A surface that mixes charged, polar and nonpolar side chains poses a chemical problem. Covering its nonpolar parts frees water, but any polar group buried along the way needs a new partner. Here the surface belongs to isopentenyl-diphosphate Delta-isomerase, and the binder is a nanobody with three variable loops, CDR1 to CDR3. All structures and binding effects are computed, not measured, and may be mistaken.

Target sequence: MFPLVLENGDIIGAISRKEAHNGSKQLHPVVHLHVFNSKGELYLQKRPDWKDIQPGKWDTACGGHIDLGENIEIALKREVQEELGITDYIPKRIGQYVFESNCEKELIYVHKTTYNKVLHPNQEELNGGRFWTSEEIKSNLGKNIFTPNFESEYIRFFSNRE

Starting nanobody: QVQLVESGGGLVQPGGSLRLSCAASGSTFPIILMGWYRQAPGEQRESVASMIFSGSTDYADSVKGRFTISRDNAKNTVALQMNSLKPEDTAVYYCHAEQFIGDKRVKYWGQGTQVTVSS

The predicted pose of the binder on its target:
């Protein structure tokens, strides 16, 4: 079960995972973590080629749904432990926004961290992860290499707007 | 050199509709973001709506539910369907586009098209 929320994050009900992804576009919360190293490079993960949605595309280092009864901090901790195998990082919340696709609508709580130790990505989800330079990312925007969600979020929070 | 050419402005009564169009030419790089800004006399230019290459949109609160942005990536065109127009929507509307050339964010503006909502 996920919380059903307003754009400001107020919980107004609950929805199942099936309802959240059945095209109803009921707004439900997620957490994202972007992982930088001290060189300013951004860790991206490649989605497995066998995925139904966005196979083989490069995506945000870590993200997942907030479960009913979790707060943002607990949900982020859980997802990062599961996906990156780390607990000794310091996240900074940098904003929130609504992302809508053809099948779902998400209130995304966006976080970043600088982490120079070894990441332990979940092997079941690996098709490769690595750090990308800012120039490398920017030169590949609009080329169907990244997931639409990552592109939107990168442009919103991490590209120099001026 | 990217050039932006707008069309579709004009005079319309309150409650009416207009469709603005913009075509980009001269680009050898993907145009990541296309959108619309507007400026009324004596006011600052403000963002109205934008769409990135992958389809994600952003709208000013004042136009949500009334305006719809759409984009044809193959033609490098962007359109703004403006419904339920109000006198407050009167402004010069500017097509806007952005691309990355290496690490550099490069921005382009059209010459503007007048939209007037008046009885």
């Amino acid at each position: 079960m996920f919380p059903l929320v307003l754009e400001n994050g107020d919980i107004i009900g609950a929805i199942s995972r099936k309802e959240a992804h059945n095209g109803s576009k009921q707004l439900h919360p997620v957490v994202h973590l972007h992982v930088f190293n001290s060189k300013g490079e951004l860790y991206l993960q490649k989605r497995p080629d066998w995925k139904d949605i966005q196979p083989g595309k490069w995506d945000t280092a870590c993200g997942g749904h907030i479960d009913l009864g979790e707060n943002i901090e607990i949900a982020l901790k859980r997802e990062v432990q599961e996906e990156l195998g780390i607990t000794d990082y310091i996240p900074k919340r940098i904003g929130q926004y609504v992302f809508e696709s053809n099948c779902e609508k998400e209130l995304i709580y966006v976080h970043k961290t600088t982490y120079n130790k070894v990441l332990h990505p979940n092997q079941e989800e690996l098709n490769g992860g690595r750090f990308w330079t800012s120039e490398e990312i920017k030169s590949n925007l609009g080329k169907n290499i990244f997931t639409p969600n990552f592109e939107s979020e990168y442009i919103r929070f991490f590209s120099n707007r001026e | 050199q990217v050039q932006l050419v707008e069309s579709g402005g004009g005079l319309v009564q309150p409650g009416g509709s207009l469709r603005l169009s913009c075509a980009a030419s001269g680009s050898t790089f993907p145009i990541i973001l296309m959108g619309w800004y507007r400026q009324a006399p004596g006011e600052q230019r403000e963002s109205v709506a934008s769409m990135i290459f992958s389809g994600s949109t952003d709208y000013a609160d004042s136009v949500k539910g009334r305006f719809t942005i759409s984009r044809d990536n193959a033609k490098n065109t962007v359109a703004l369907q403006m419904n339920s127009l109000k006198p407050e929507d009167t402004a010069v509307y500017y097509c806007h586009a952005e691309q990355f050339i290496g690490d550099k964010r490069v921005k382009y503006w059209g010459q503007g098209t007048q939209v007037t909502v008046s009885s």

Residues are numbered sequentially along each chain, not by an antibody scheme. Each round alters the nanobody and compares it with the parent sequence, the best design up to that point.

Round 1 changes F to E at position 53, in CDR2. The starting design has no reliable placement on the target, so F53 has no assignable contacts. The substitution is a predicted loss for binding. The variant cannot be placed reliably either, which leaves the cause unknown, and F53 stays.

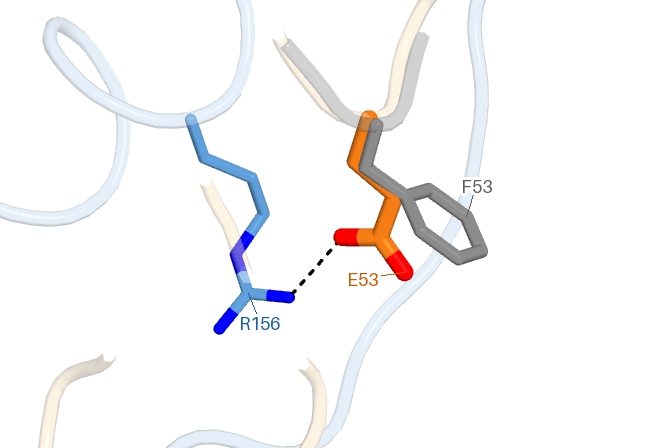
F to E at position 53 near target R156, with the old binder laid onto the new pose; in close-ups the old side chain is gray, the new one orange and target residues blue. Here and below, any dashes link polar atoms that lie close in one sampled model; the text counts only contacts that most of the models share.

Round 2 changes D to H at position 103, in CDR3, where D103 likewise has no known partner. Predicted affinity falls. The placement remains uncertain, so no contact explains the result, and the parent sequence stands.

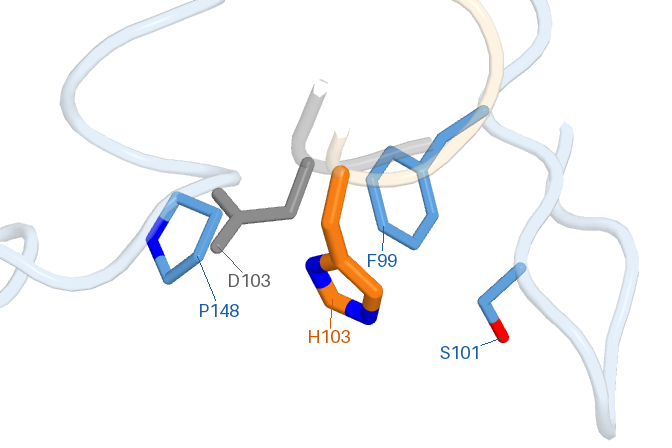
D to H at position 103 with target F99, S101 and P148, the old binder laid onto the new pose.

Round 3 changes S to V at position 54, in CDR2, again with no contacts to start from. In this variant, predicted recognition of the target is better. A credible pose appears, with V54 against the target's P148 and E151. A proline ring and the carbon stem of a glutamate both offer nonpolar surface, which valine probably covers better than serine. V54 is carried forward.

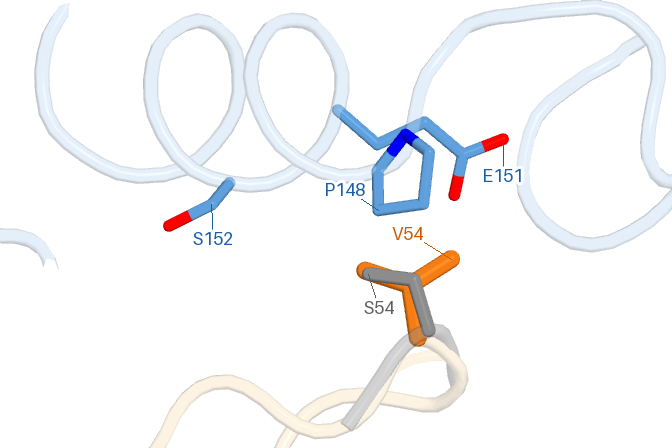
S to V at position 54 with target P148, E151 and S152.

Round 4 changes S to V at position 56, a CDR2 residue that hydrogen-bonds to target S152. This is a predicted gain for binding. V56 rests against target F99, P148 and S152, and covering that patch seems worth more than an exposed hydrogen bond that water can replace. Elsewhere, binder I52 reaches target E151 and binder D103 gains a backbone hydrogen bond to target K138, while binder P30 leaves target G142 and binder D61 nears the like-charged target E7. V56 is kept.

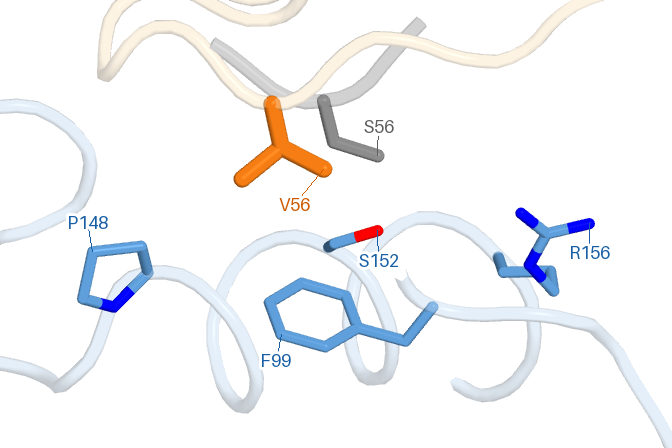
S to V at position 56 with target F99, P148, S152 and R156.

Round 5 changes F to L at position 53, where the ring now lies against target G142. The modelled affinity rises. L53 touches the same glycine, so the contacts alone do not explain the difference, though a smaller, flexible side chain may settle more easily against the backbone there. L53 joins the parent sequence.

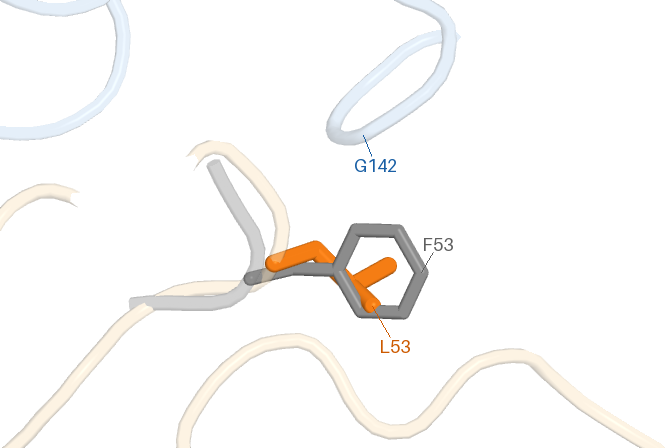
F to L at position 53 with target G142.

Round 6 changes R to N at position 105, in CDR3. R105 hydrogen-bonds to target S159, to N160, which it also leans on, and to the backbone of I155, and it pairs backbone to backbone with R161. Predicted recognition is essentially intact. N105 makes only a hydrogen bond to the backbone of S159, but binder E98 now meets target R161 in a salt bridge, which may offset what is lost. The parent sequence keeps R105.

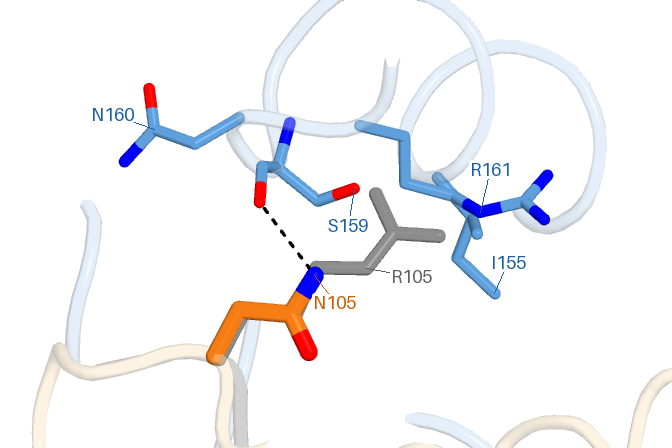
R to N at position 105 with target I155, S159, N160 and R161.

Round 7 changes I to S at position 52, a CDR2 residue lying across E151, S152 and I155 on a target helix. This is a large predicted loss for binding. The variant no longer has a dependable pose, suggesting that the nonpolar bulk of isoleucine anchors the loop and a small hydroxyl side chain cannot. I52 stays.

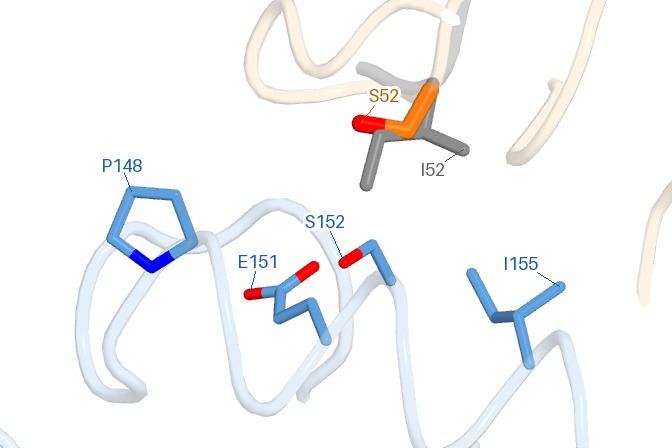
I to S at position 52 with target P148, E151, S152 and I155, the variant laid onto the earlier design's pose.

Round 8 combines I to A at position 32, G to R at position 102 and D to S at position 103. In CDR1, I32 contacts target L141. In CDR3, G102 grazes target E135 and K138, while D103 has salt bridges to K138 and R161, a hydrogen bond to S134 and its backbone bond to K138. Predicted affinity falls sharply. A32 only brushes target I155, R102 finds no lasting partner, and S103 touches E135 and keeps the backbone bond but loses the salt bridges. Lost nonpolar contact and extra positive charge near K138 may both matter, but no substitution can be singled out. None is kept.

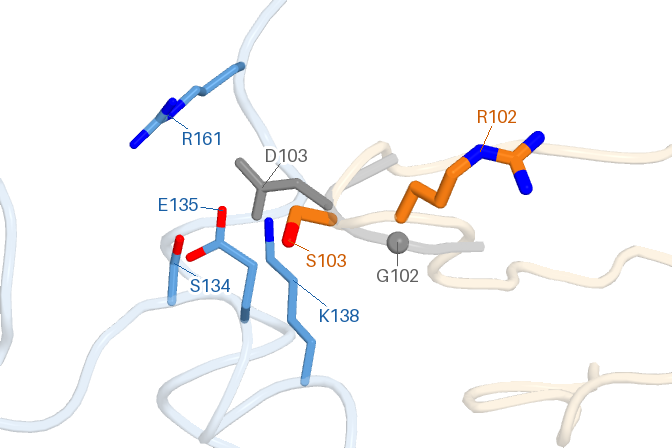
D to S at position 103 and G to R at position 102 with target S134, E135, K138 and R161.

Round 9 changes I to V at position 101, a CDR3 residue with no persistent target contact. Predicted recognition is poorer. V101 has no such contact either, so the interface offers no explanation, and the parent sequence keeps I101.

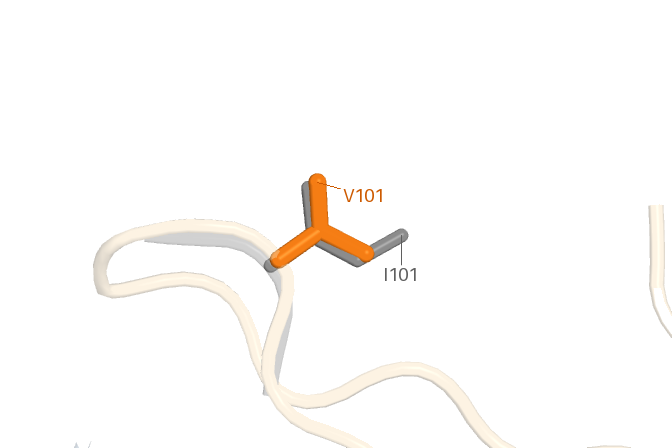
I to V at position 101, with no target residue close enough to draw.

Round 10 changes D to L at position 103, whose carboxylate engages target S134, K138 and R161. The substitution is predicted to be roughly binding-neutral. L103 lies against target S134, E135 and E162 and retains the backbone bond to K138. Binder R105 also settles against target S159, while binder I32 leaves target L141. Exposed salt bridges compete with water, so the new packing may be an even trade. The parent sequence is unchanged.

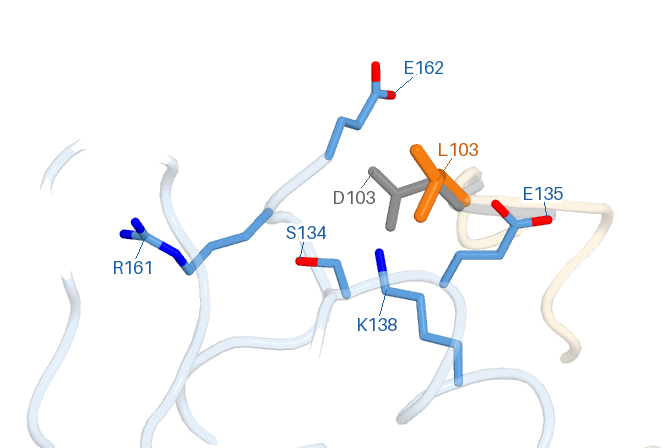
D to L at position 103 with target S134, E135, K138, R161 and E162.

Round 11 changes G to L at position 102, where the glycine skims target E135 and K138. The computed affinity falls. L102 makes only glancing contact with K138, so it gains little surface and may restrict a backbone shape that glycine allows. G102 stays.

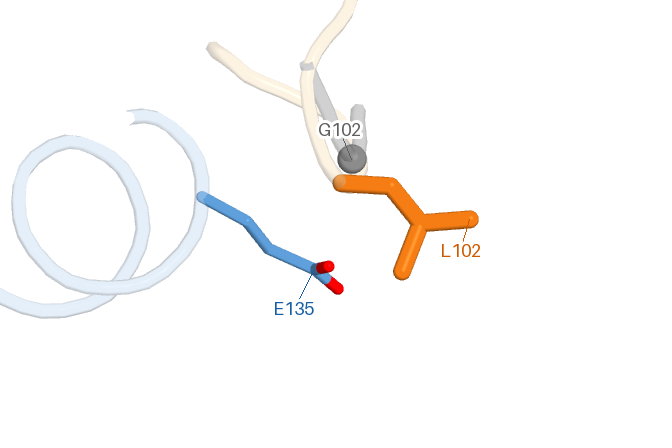
G to L at position 102 with target E135.

Round 12 combines L to Y at position 33, F to G at position 100 and D to E at position 103. L33, in CDR1, lightly touches target I155. F100, in CDR3, sits against target K138, L141 and S159, and D103 has its polar links to S134, K138 and R161. Predicted recognition is far poorer, and the variant cannot be placed with confidence. Removing the F100 ring is a plausible cause, but a bulkier residue at 33 or a longer acid at 103 could contribute. All three are discarded.

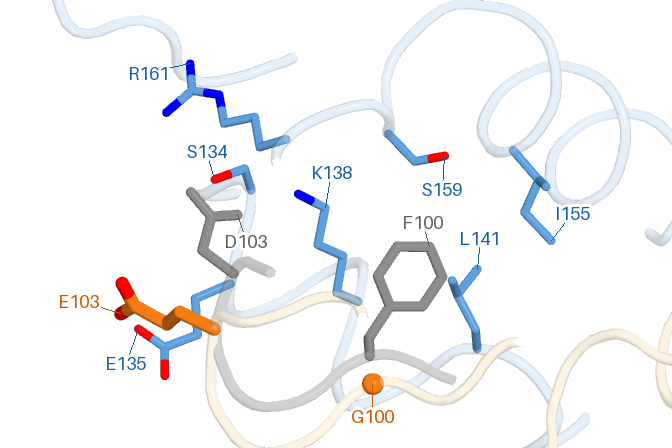
D to E at position 103 and F to G at position 100 with target S134, E135, K138, L141, I155, S159 and R161, the variant laid onto the earlier design's pose.

Round 13 combines I to V at position 101, D to L at position 103 and R to N at position 105. I101 has no regular partner, D103 engages target S134, K138 and R161, and R105 engages target I155, S159, N160 and R161. The combination is a predicted gain for binding. V101 still has no steady contact, L103 meets S134, E135 and E162 with the backbone bond to K138 intact, and N105 both touches and hydrogen-bonds to S159. None of these helps alone, so their effects appear to depend on one another. Perhaps removing an acid and a base together suits the loop better than removing either. All three are carried forward.

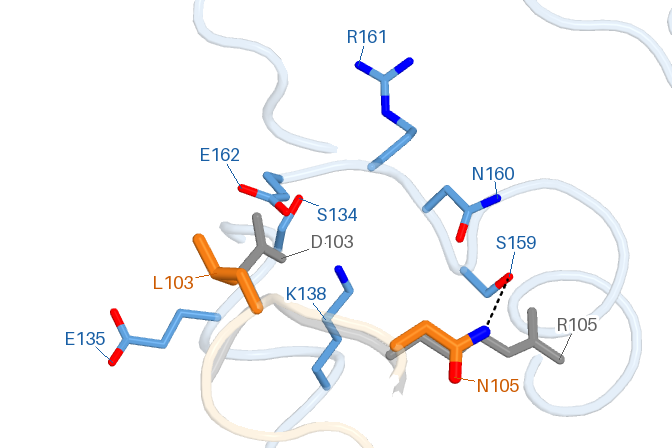
D to L at position 103 and R to N at position 105 with target S134, E135, K138, S159, N160, R161 and E162.

Round 14 changes V to D at position 54, which now contacts target G142, P148 and E151. Predicted affinity falls steeply. D54 holds no stable contact and the pose shifts: binder I52 loses target E151, and binder V56 loses target F99 and P148. New contacts, from binder L53 to target I155 and from binder E98 and N105 to target R161, do not make up for this. A carboxylate is probably costly to bury against proline and is likely repelled by E151. V54 stays.

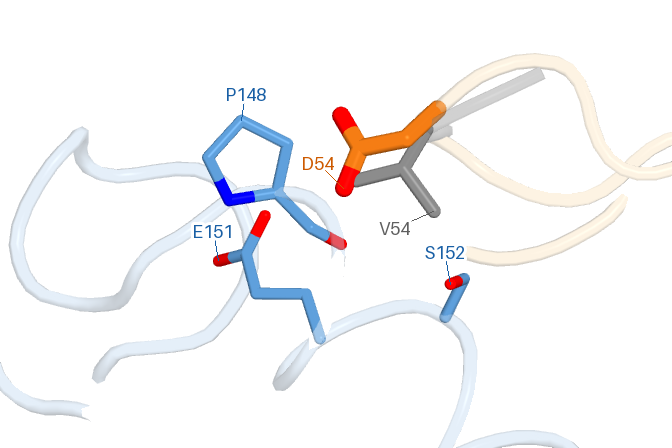
V to D at position 54 with target P148, E151 and S152, the old binder laid onto the new pose.

Round 15 changes F to Y at position 100, whose ring rests on target K138, L141 and S159. Predicted recognition is poorer. Y100 keeps those contacts and adds a hydrogen bond to the backbone of S159, so the contacts do not account for the loss. The hydroxyl may cost more to strip of water than its bond repays. F100 stays.

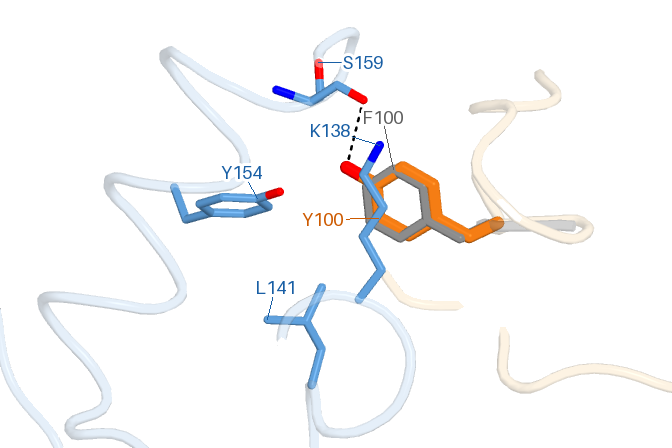
F to Y at position 100 with target K138, L141, Y154 and S159.

Round 16 combines I to F at position 32, L to D at position 103 and N to R at position 105. I32 now touches target I155, L103 meets target S134, E135, K138 and E162, and N105 holds target S159. The set is a large predicted loss for binding. F32 still touches I155, and D103 regains its bond to S134 and salt bridge to K138. R105 bonds to S159 and the backbone of I155 but presses against the like-charged target R161, while binder V54 loses target G142. Charge repulsion, the larger ring and the undoing of part of round 13 could each contribute. None is kept.

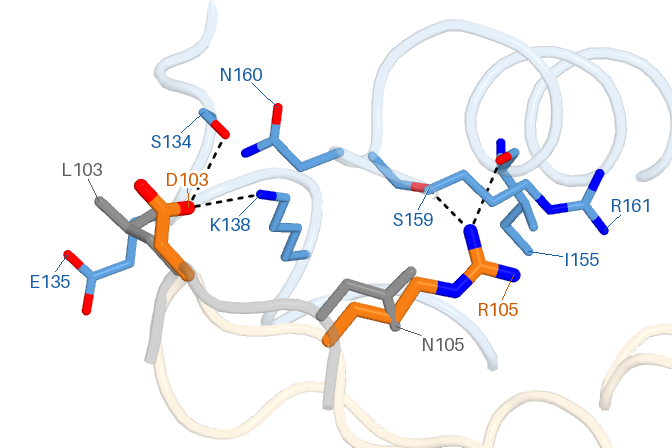
L to D at position 103 and N to R at position 105 with target S134, E135, K138, I155, S159, N160 and R161.

The best design overall comes from round 13. It carries L53, V54, V56, V101, L103 and N105, has a confidently modelled interface, and is predicted to bind far better than the start.

Final nanobody: QVQLVESGGGLVQPGGSLRLSCAASGSTFPIILMGWYRQAPGEQRESVASMILVGVTDYADSVKGRFTISRDNAKNTVALQMNSLKPEDTAVYYCHAEQFVGLKNVKYWGQGTQVTVSS

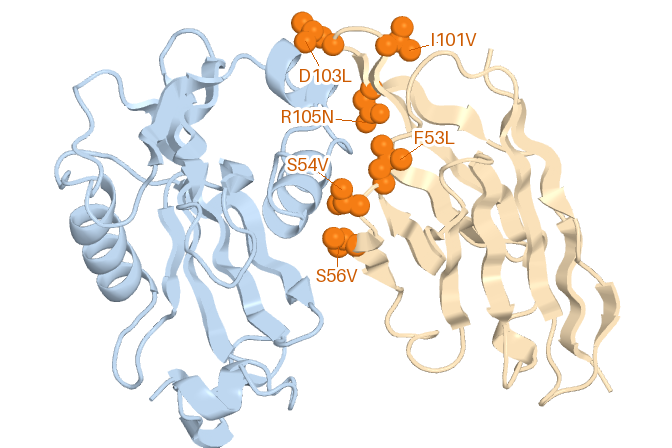
The whole final complex, with the target pale blue, the binder pale orange and side chains that differ from the start as orange spheres.

For this target, the predictions favor a nonpolar CDR2 of modest-sized side chains. Binder I52 covers target E151, S152 and I155, L53 meets G142, and V54 and V56 share P148, with V56 reaching F99. Binder I32 adds contact with target I155. Salt bridges from binder D58 to target R156 and binder K64 to target E7 accompany this patch, though neither is tested by substitution.

In CDR3, the predictions favor phenylalanine at 100 against target K138 and L141, and glycine at 102. They also favor leucine at 103 near target S134 and E135 and asparagine at 105 by target S159, but as a set with valine at 101 and not singly. They disfavor serine at 52, an acid at 54, a hydroxyl on the ring at 100 and leucine at 102. Throughout, an added hydrogen bond or salt bridge is no guarantee of better predicted binding.